Interviewer: A glutamate on a helix of the target, a Sel1 repeat family protein from Pseudomonadota, stands out at this site, because charged, polar and hydrophobic side chains of a nanobody all meet on it.

The target sequence is: MLAFALLAATTAIASADSVSRGSAAFHRGFYARAARELSPPAERGNAKALGLLGFMYEHGFGVPQAYDAAADLYCRGAEQGDPFAQAMLGLMYDKGHGVPEDFVLAYKWLNLAAARAGGREREAYLRFRDAVASKLSRNEIAAGQQFALGWVPGRPVLEPRPTGK

The starting nanobody is: EVQLVESGGGLVQAGGSLRLSCAASGFTFSYYRMGWYRQAPGKQRVVVASINNYGITDYPDSVKGRFTISRDNAKNTVYLQMNSLKPEDTAVYYCAKKKRKSPDFAHWGQGTQVTVSS

Here is the predicted structure of the unmutated complex.
Amino acid sequence: MLAFALLAATTAIASADSVSRGSAAFHRGFYARAARELSPPAERGNAKALGLLGFMYEHGFGVPQAYDAAADLYCRGAEQGDPFAQAMLGLMYDKGHGVPEDFVLAYKWLNLAAARAGGREREAYLRFRDAVASKLSRNEIAAGQQFALGWVPGRPVLEPRPTGK
Amino acid sequence: EVQLVESGGGLVQAGGSLRLSCAASGFTFSYYRMGWYRQAPGKQRVVVASINNYGITDYPDSVKGRFTISRDNAKNTVYLQMNSLKPEDTAVYYCAKKKRKSPDFAHWGQGTQVTVSS
Repeated sequence: MLAFALLAATTAIASADSVSRGSAAFHRGFYARAARELSPPAERGNAKALGLLGFMYEHGFGVPQAYDAAADLYCRGAEQGDPFAQAMLGLMYDKGHGVPEDFVLAYKWLNLAAARAGGREREAYLRFRDAVASKLSRNEIAAGQQFALGWVPGRPVLEPRPTGK
Repeated sequence: EVQLVESGGGLVQAGGSLRLSCAASGFTFSYYRMGWYRQAPGKQRVVVASINNYGITDYPDSVKGRFTISRDNAKNTVYLQMNSLKPEDTAVYYCAKKKRKSPDFAHWGQGTQVTVSS
């Protein structure tokens, strides 16, 4: 009983702390450590770990730079409603990094991110969204707004994709 | 290299119709917003229709309800159906492709003349 209870507590503590340790290492610039700590929880679908690890792949922090890996990780975090992952996915569509350029989808994801963020993050996401809006017609902005309103957390809402390649 | 070739212009009586075509090559056509511009003698070139990769269209009030832009991604072709033509629609009509990373149109064809007689 005691040995089993101690092992279970240790496992739970390690599991709960891995995202916190990875996030702390990331913010202190210890990127190789951050990647090691964030990879297991990201594999298990933790939205914060997915967003941070996606950012590390986008910029090559502690891992080789890879836009397709970054976009996949951001998408998985964004589908859970993580505002950082949503904002970064929106910027990937704006730049055409890891996904084909799509300003309507960029607007959708940045609008969703701003809706759930607070403080300075919300202000940044609104600036990003407004910059993307300057590249869209009024009808295209309306489409991006409708895509955001129709989005449901935890289940991908399939957006109309560009036809052809 | 990007190539845009307009066709279908000509002389038509007021109230008539014309259909312009633009054959596109040199880029992934289905990814880009396409548009039609016109330039009347002595005037600036202005947008008269646009269509994006989702099929979303936009028109200025001067042609709304009379002009229809469409695209056929399988044929790499954009069209402009012009109905209820007026003498004021007389211009050279140009097909255009959106710049990457920009809302602006950058590439133009040589244009096709549309003349509407009263």

How do they fit together?

Designer: That glutamate is E140, numbering sequentially along each chain rather than by an antibody scheme. The binder's R33 forms a salt bridge with it, N52 hydrogen bonds to it and I56 rests against it. The binder's CDR2 and CDR3 loops also reach an acidic target loop carrying E101 and D102. Every structure and every effect on binding described here comes from computation, not experiment.

Interviewer: The first step is T28Q+Y54I. The binder's T28 lies against target K165, while Y54 hydrogen bonds to target D102 and contacts V104. What happens?

Designer: The variant is a poorer predicted binder, with no reliable placement on the target. Isoleucine cannot make tyrosine's side-chain hydrogen bond, which may matter, but either swap could be responsible. The start remains the running best.

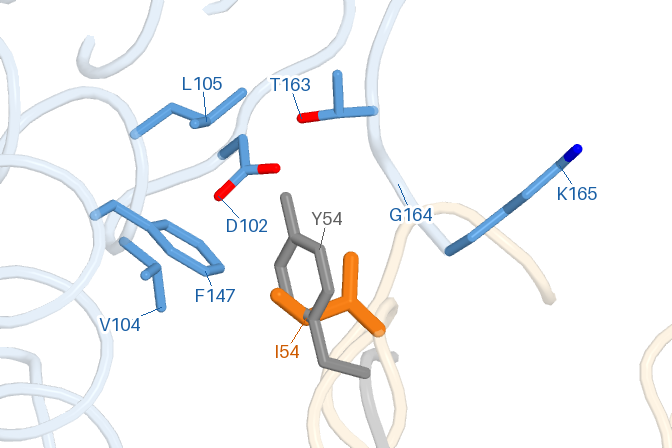
Y54I is shown with the old side chain in gray, the new one in orange and target residues, including D102, V104, L105 and F147, in blue. Throughout, dashed lines are the polar contacts of just the one model drawn; the text follows the consensus of the predictions, so the two can differ.

Interviewer: In CDR3, K98 forms a salt bridge with target E101. What does K98R do?

Designer: It gives a better predicted binder and becomes the running best. Arginine keeps the salt bridge and also leans on target F103, although binder Y31 loses contact with target P162. Its broad, flat charged group probably suits a spot where an acid sits beside an aromatic ring.

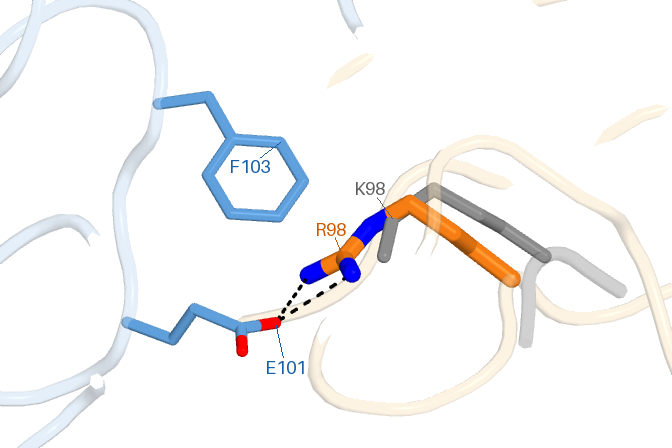
K98R is shown with target E101 and F103.

Interviewer: Next is Y54N+K101N. Binder Y54 now touches target D102, V104 and F147, and the backbone of binder K101 hydrogen bonds to target E101.

Designer: That is a far poorer predicted binder, and its pose is uncertain. Asparagine at 54 may be too short and polar to cover the hydrophobic patch, though I cannot separate its effect from that of K101N.

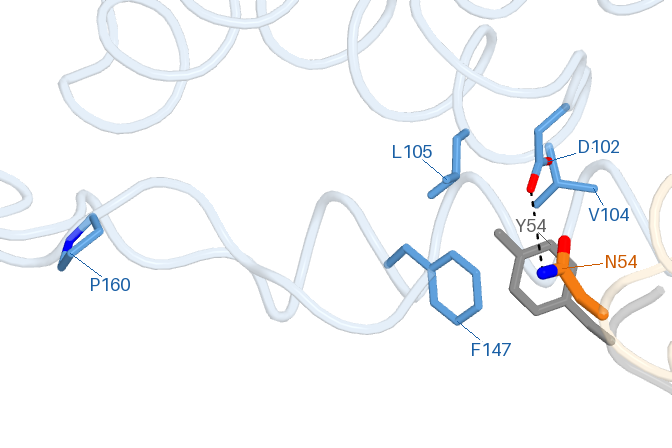
Y54N is shown with target D102, V104, L105 and F147.

Interviewer: What about R98L, replacing the arginine that meets target E101 and F103?

Designer: The leucine version is a poorer predicted binder, so R98 stays. There is no dependable structure to inspect, but leucine has no charge to offer E101, which suggests that hydrophobic character alone is not enough here.

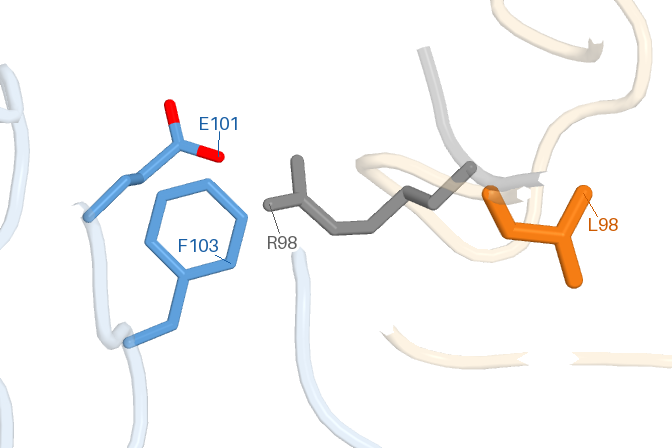
R98L appears beside target E101 and F103.

Interviewer: In CDR2, N52 sits against target E140 and hydrogen bonds to it. How does N52S fare?

Designer: This single swap makes a far poorer predicted binder, without a trustworthy pose. Serine can also donate a hydrogen bond, but it is shorter, so it may fail to reach the glutamate or fill the space beside it.

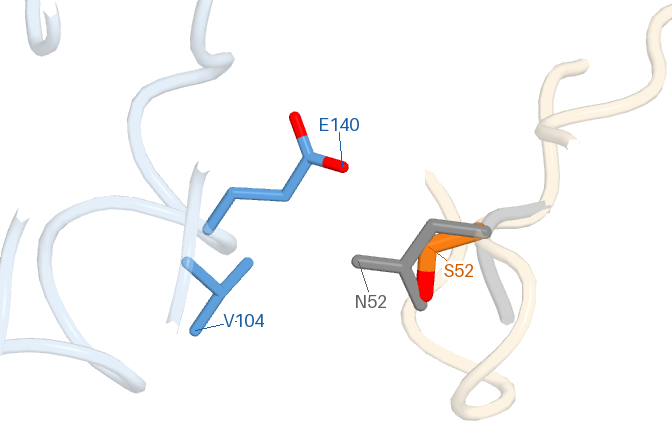
N52S is laid onto the earlier design's pose, with target V104 and E140.

Interviewer: S102 in CDR3 only grazes target F103. What comes of S102I?

Designer: A far poorer predicted binder, for which no clear pose emerges. Serine's faint contact does not explain so large an effect. A bulky, branched side chain might disturb the shape of the loop.

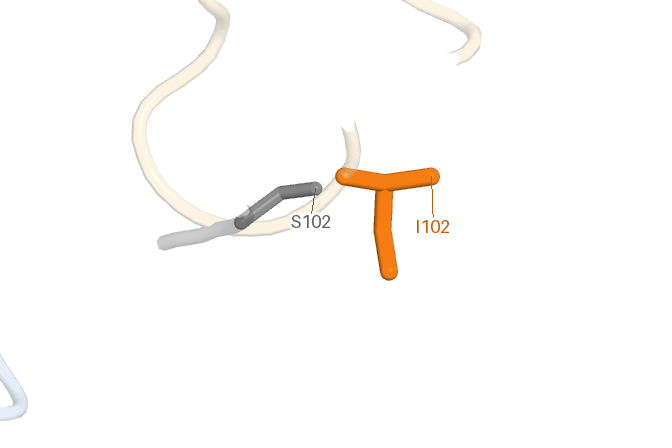
S102I is laid onto the earlier design's pose, with no target residue close enough to draw.

Interviewer: Now take N52S+Y54F+R98M. On the target, these positions meet E140, the patch of D102, V104 and F147, and the pair E101 and F103, respectively.

Designer: The combination is a far poorer predicted binder and cannot be placed with confidence. Phenylalanine lacks tyrosine's hydroxyl and methionine lacks arginine's charge. However, N52S is already very costly alone, so this step says little about the other swaps.

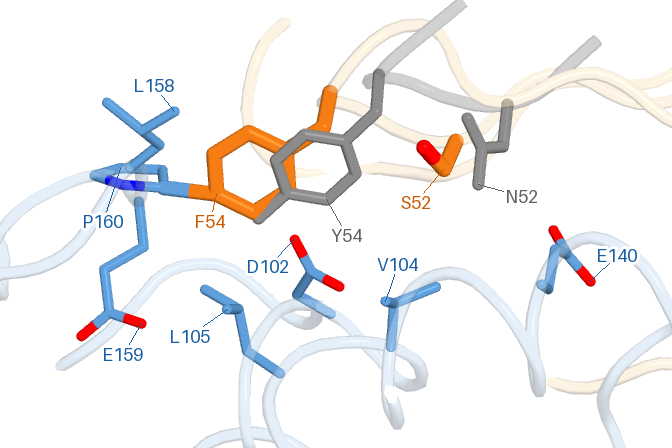
Y54F+N52S is shown with target residues including D102, V104, L105 and E140.

Interviewer: Binder D58 touches target S137 and hydrogen bonds to it. What does D58S give?

Designer: A poorer predicted binder, with its position on the target unresolved. Aspartate's longer reach and ability to accept hydrogen bonds probably suit the target's hydroxyl. The running best still carries only K98R.

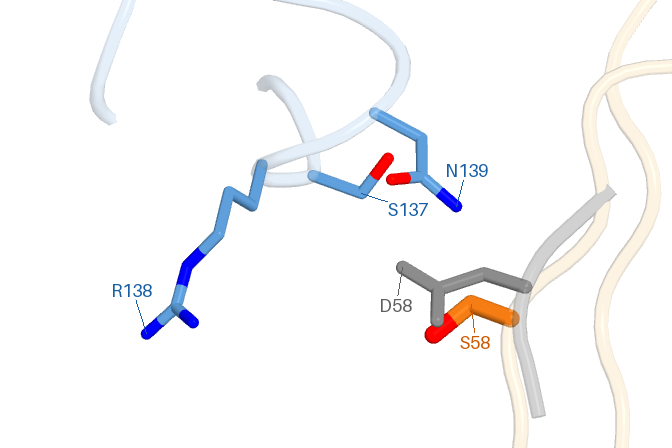
D58S is shown with target S137, R138 and N139.

Interviewer: Binder K101 holds target E101 through its backbone. And K101P?

Designer: With proline, the design is a poorer predicted binder and has no settled pose. Proline restricts the backbone and removes its amide hydrogen, and either change could upset that bond.

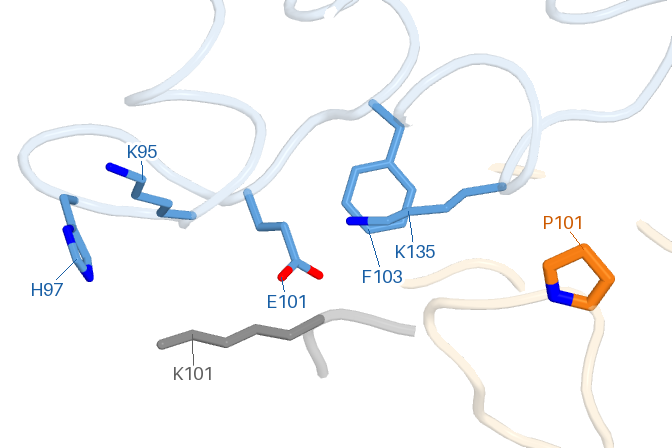
K101P is laid onto the earlier design's pose, with target residues including K95, E101, F103 and K135.

Interviewer: S102T+P103A changes neighbors in CDR3. S102 brushes target F103, and P103 rests on target K135. What is the result?

Designer: The pair yields a poorer predicted binder and is not kept. Neither new residue holds a consistent target contact, and binder R98 loses its salt bridge to target E101. That loss at an unedited position suggests that one or both swaps alter how the loop sits.

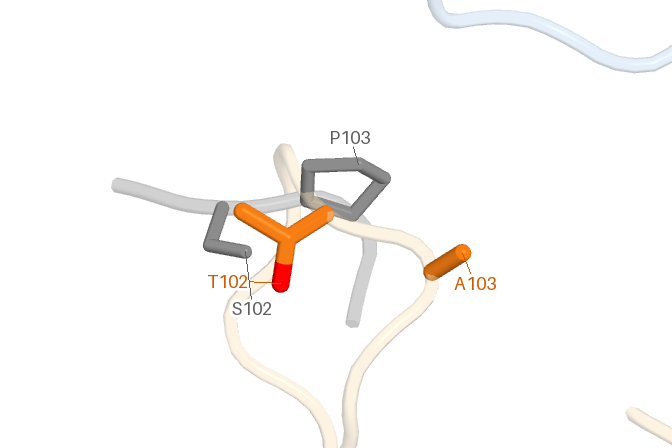
S102T+P103A is shown with the old binder laid onto the new pose and no target residue close enough to draw.

Interviewer: Then comes Y31W+N53S+Y54H. Y31 in CDR1 now lies on target P100, and binder N53 just reaches target D102. Binder Y54 hydrogen bonds to D102 while covering target V104 and F147.

Designer: This is a far better predicted binder, and all three swaps enter the running best. W31 stays on P100, and S53 still only skims D102. H54 keeps tyrosine's contacts, hydrogen bond included, and adds target L105. Elsewhere, binder D58 gains contact and a hydrogen bond with target N139, though it also comes near the like charge of E140. The smaller ring may fit the patch more closely, but this step alone cannot assign credit.

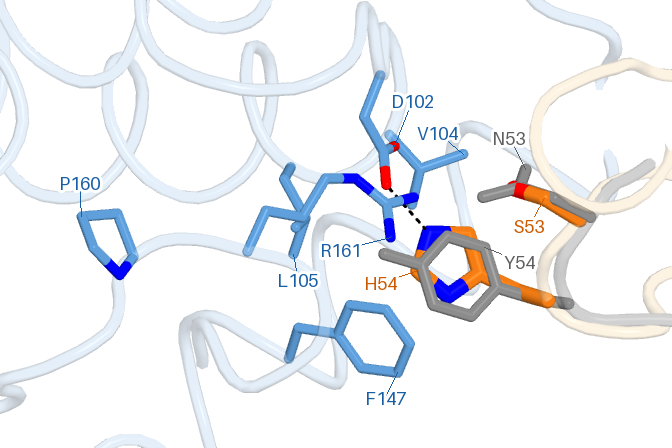
Y54H+N53S is shown with target residues including D102, V104, L105 and F147.

Interviewer: With binder H54 touching target D102, V104, L105 and F147, what does H54Y do on its own?

Designer: Restoring tyrosine makes a far poorer predicted binder, so histidine stays. The hydrogen bond to D102 survives, but the L105 contact goes, and binder I56 comes off target A143. Binder D58 is no longer close to target E140, which evidently does not compensate. This isolates histidine as important in this background, probably because its compact ring lets CDR2 settle closer to the target's helices.

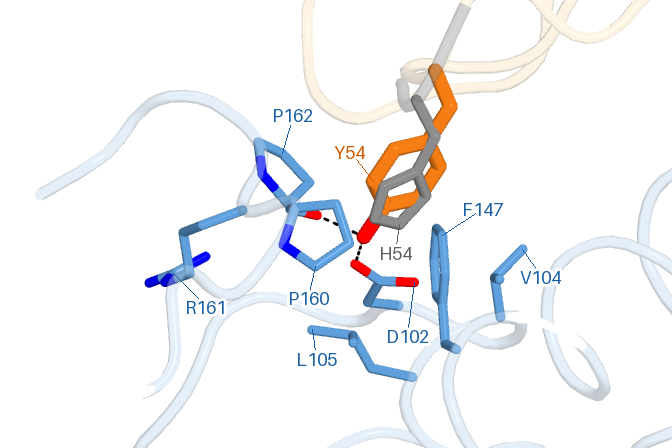
H54Y is shown among target residues including D102, V104, L105 and F147.

Interviewer: How about S53N+K101G? Binder S53 has only a glancing contact with target D102, and binder K101 has its backbone bond to target E101.

Designer: The result is a better predicted binder and the new running best. The restored N53 now hydrogen bonds to D102, while G101 keeps the backbone bond, so that bond needs no lysine side chain. The gain could come from the added hydrogen bond, from glycine's freedom to bend, or both.

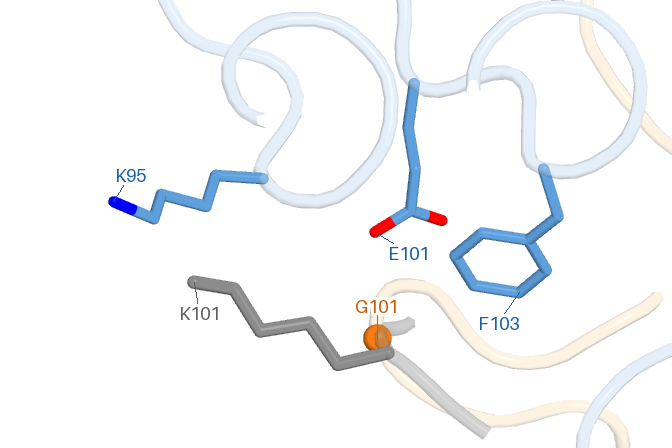
K101G is shown with target K95, E101 and F103.

Interviewer: N53Y+G101R changes those same positions, with their bonds to target D102 and E101. What follows?

Designer: A far poorer predicted binder, so N53 and G101 remain. The pose shifts, with Y53 lying against D102 and hydrogen bonding to the backbone of target F103. R101 meets target L136 and S137 instead of E101, and binder P103 leaves target K135. One or both large side chains probably make their new contacts at the expense of the overall fit.

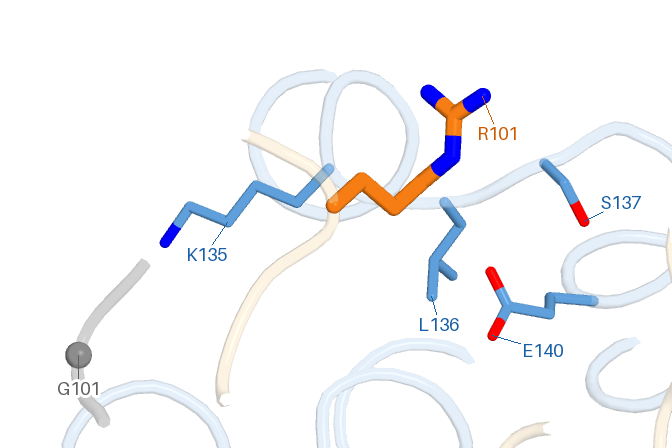
G101R is shown with the old binder laid onto the new pose, near target K135, L136, S137 and E140.

Interviewer: Binder S102 still makes only light contact with target F103. What does S102D do?

Designer: It produces a poorer predicted binder, and serine is kept. The aspartate finds no lasting partner on the target, so the contacts offer little explanation. Together with the isoleucine and threonine variants, it hints that the loop prefers a very small residue here.

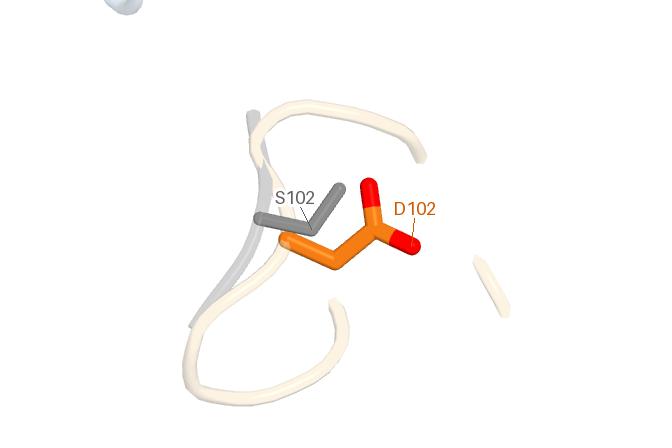
S102D is shown with no target residue close enough to draw.

Interviewer: Which design ranks highest overall?

Designer: The one carrying Y31W+Y54H+K98R+K101G. It is a far better predicted binder than the start, and its interface is modelled with confidence.

Its sequence is: EVQLVESGGGLVQAGGSLRLSCAASGFTFSWYRMGWYRQAPGKQRVVVASINNHGITDYPDSVKGRFTISRDNAKNTVYLQMNSLKPEDTAVYYCAKRKRGSPDFAHWGQGTQVTVSS

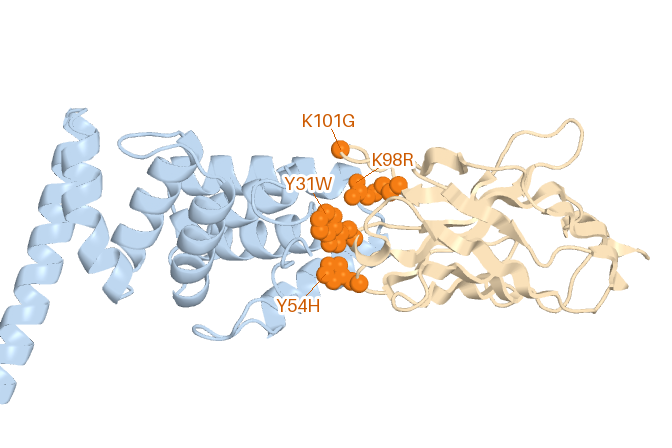
The whole final complex is shown with the target in pale blue, the binder in pale orange and the side chains that differ from the start as orange spheres.

Interviewer: What does this target want from a binder?

Designer: The predictions favor a compact, hydrogen-bonding ring at binder position 54, where histidine serves both target D102 and the hydrophobic patch of V104, L105 and F147. They favor arginine at binder position 98, spanning target E101 and F103. They also favor polar side chains with enough reach, namely binder N52 for target E140 and binder D58 for target S137 and N139.

Binder N53 and G101, bonding to the acidic loop, are supported only as a pair, and the contribution of W31 on target P100 is never isolated. Other modelled contacts go untested: binder R33 with target K135 and E140, binder I56 and T57 along the helix bearing target N139, and binder R100 with the backbone of target G96.

In the binder's CDR3, the predictions favor keeping a small serine at 102 beside P103, and avoiding proline at 101 or an uncharged residue at 98. They also argue against shortening 52 or 58 to serine, returning to tyrosine at 54, or placing bulky side chains at 53 and 101 together.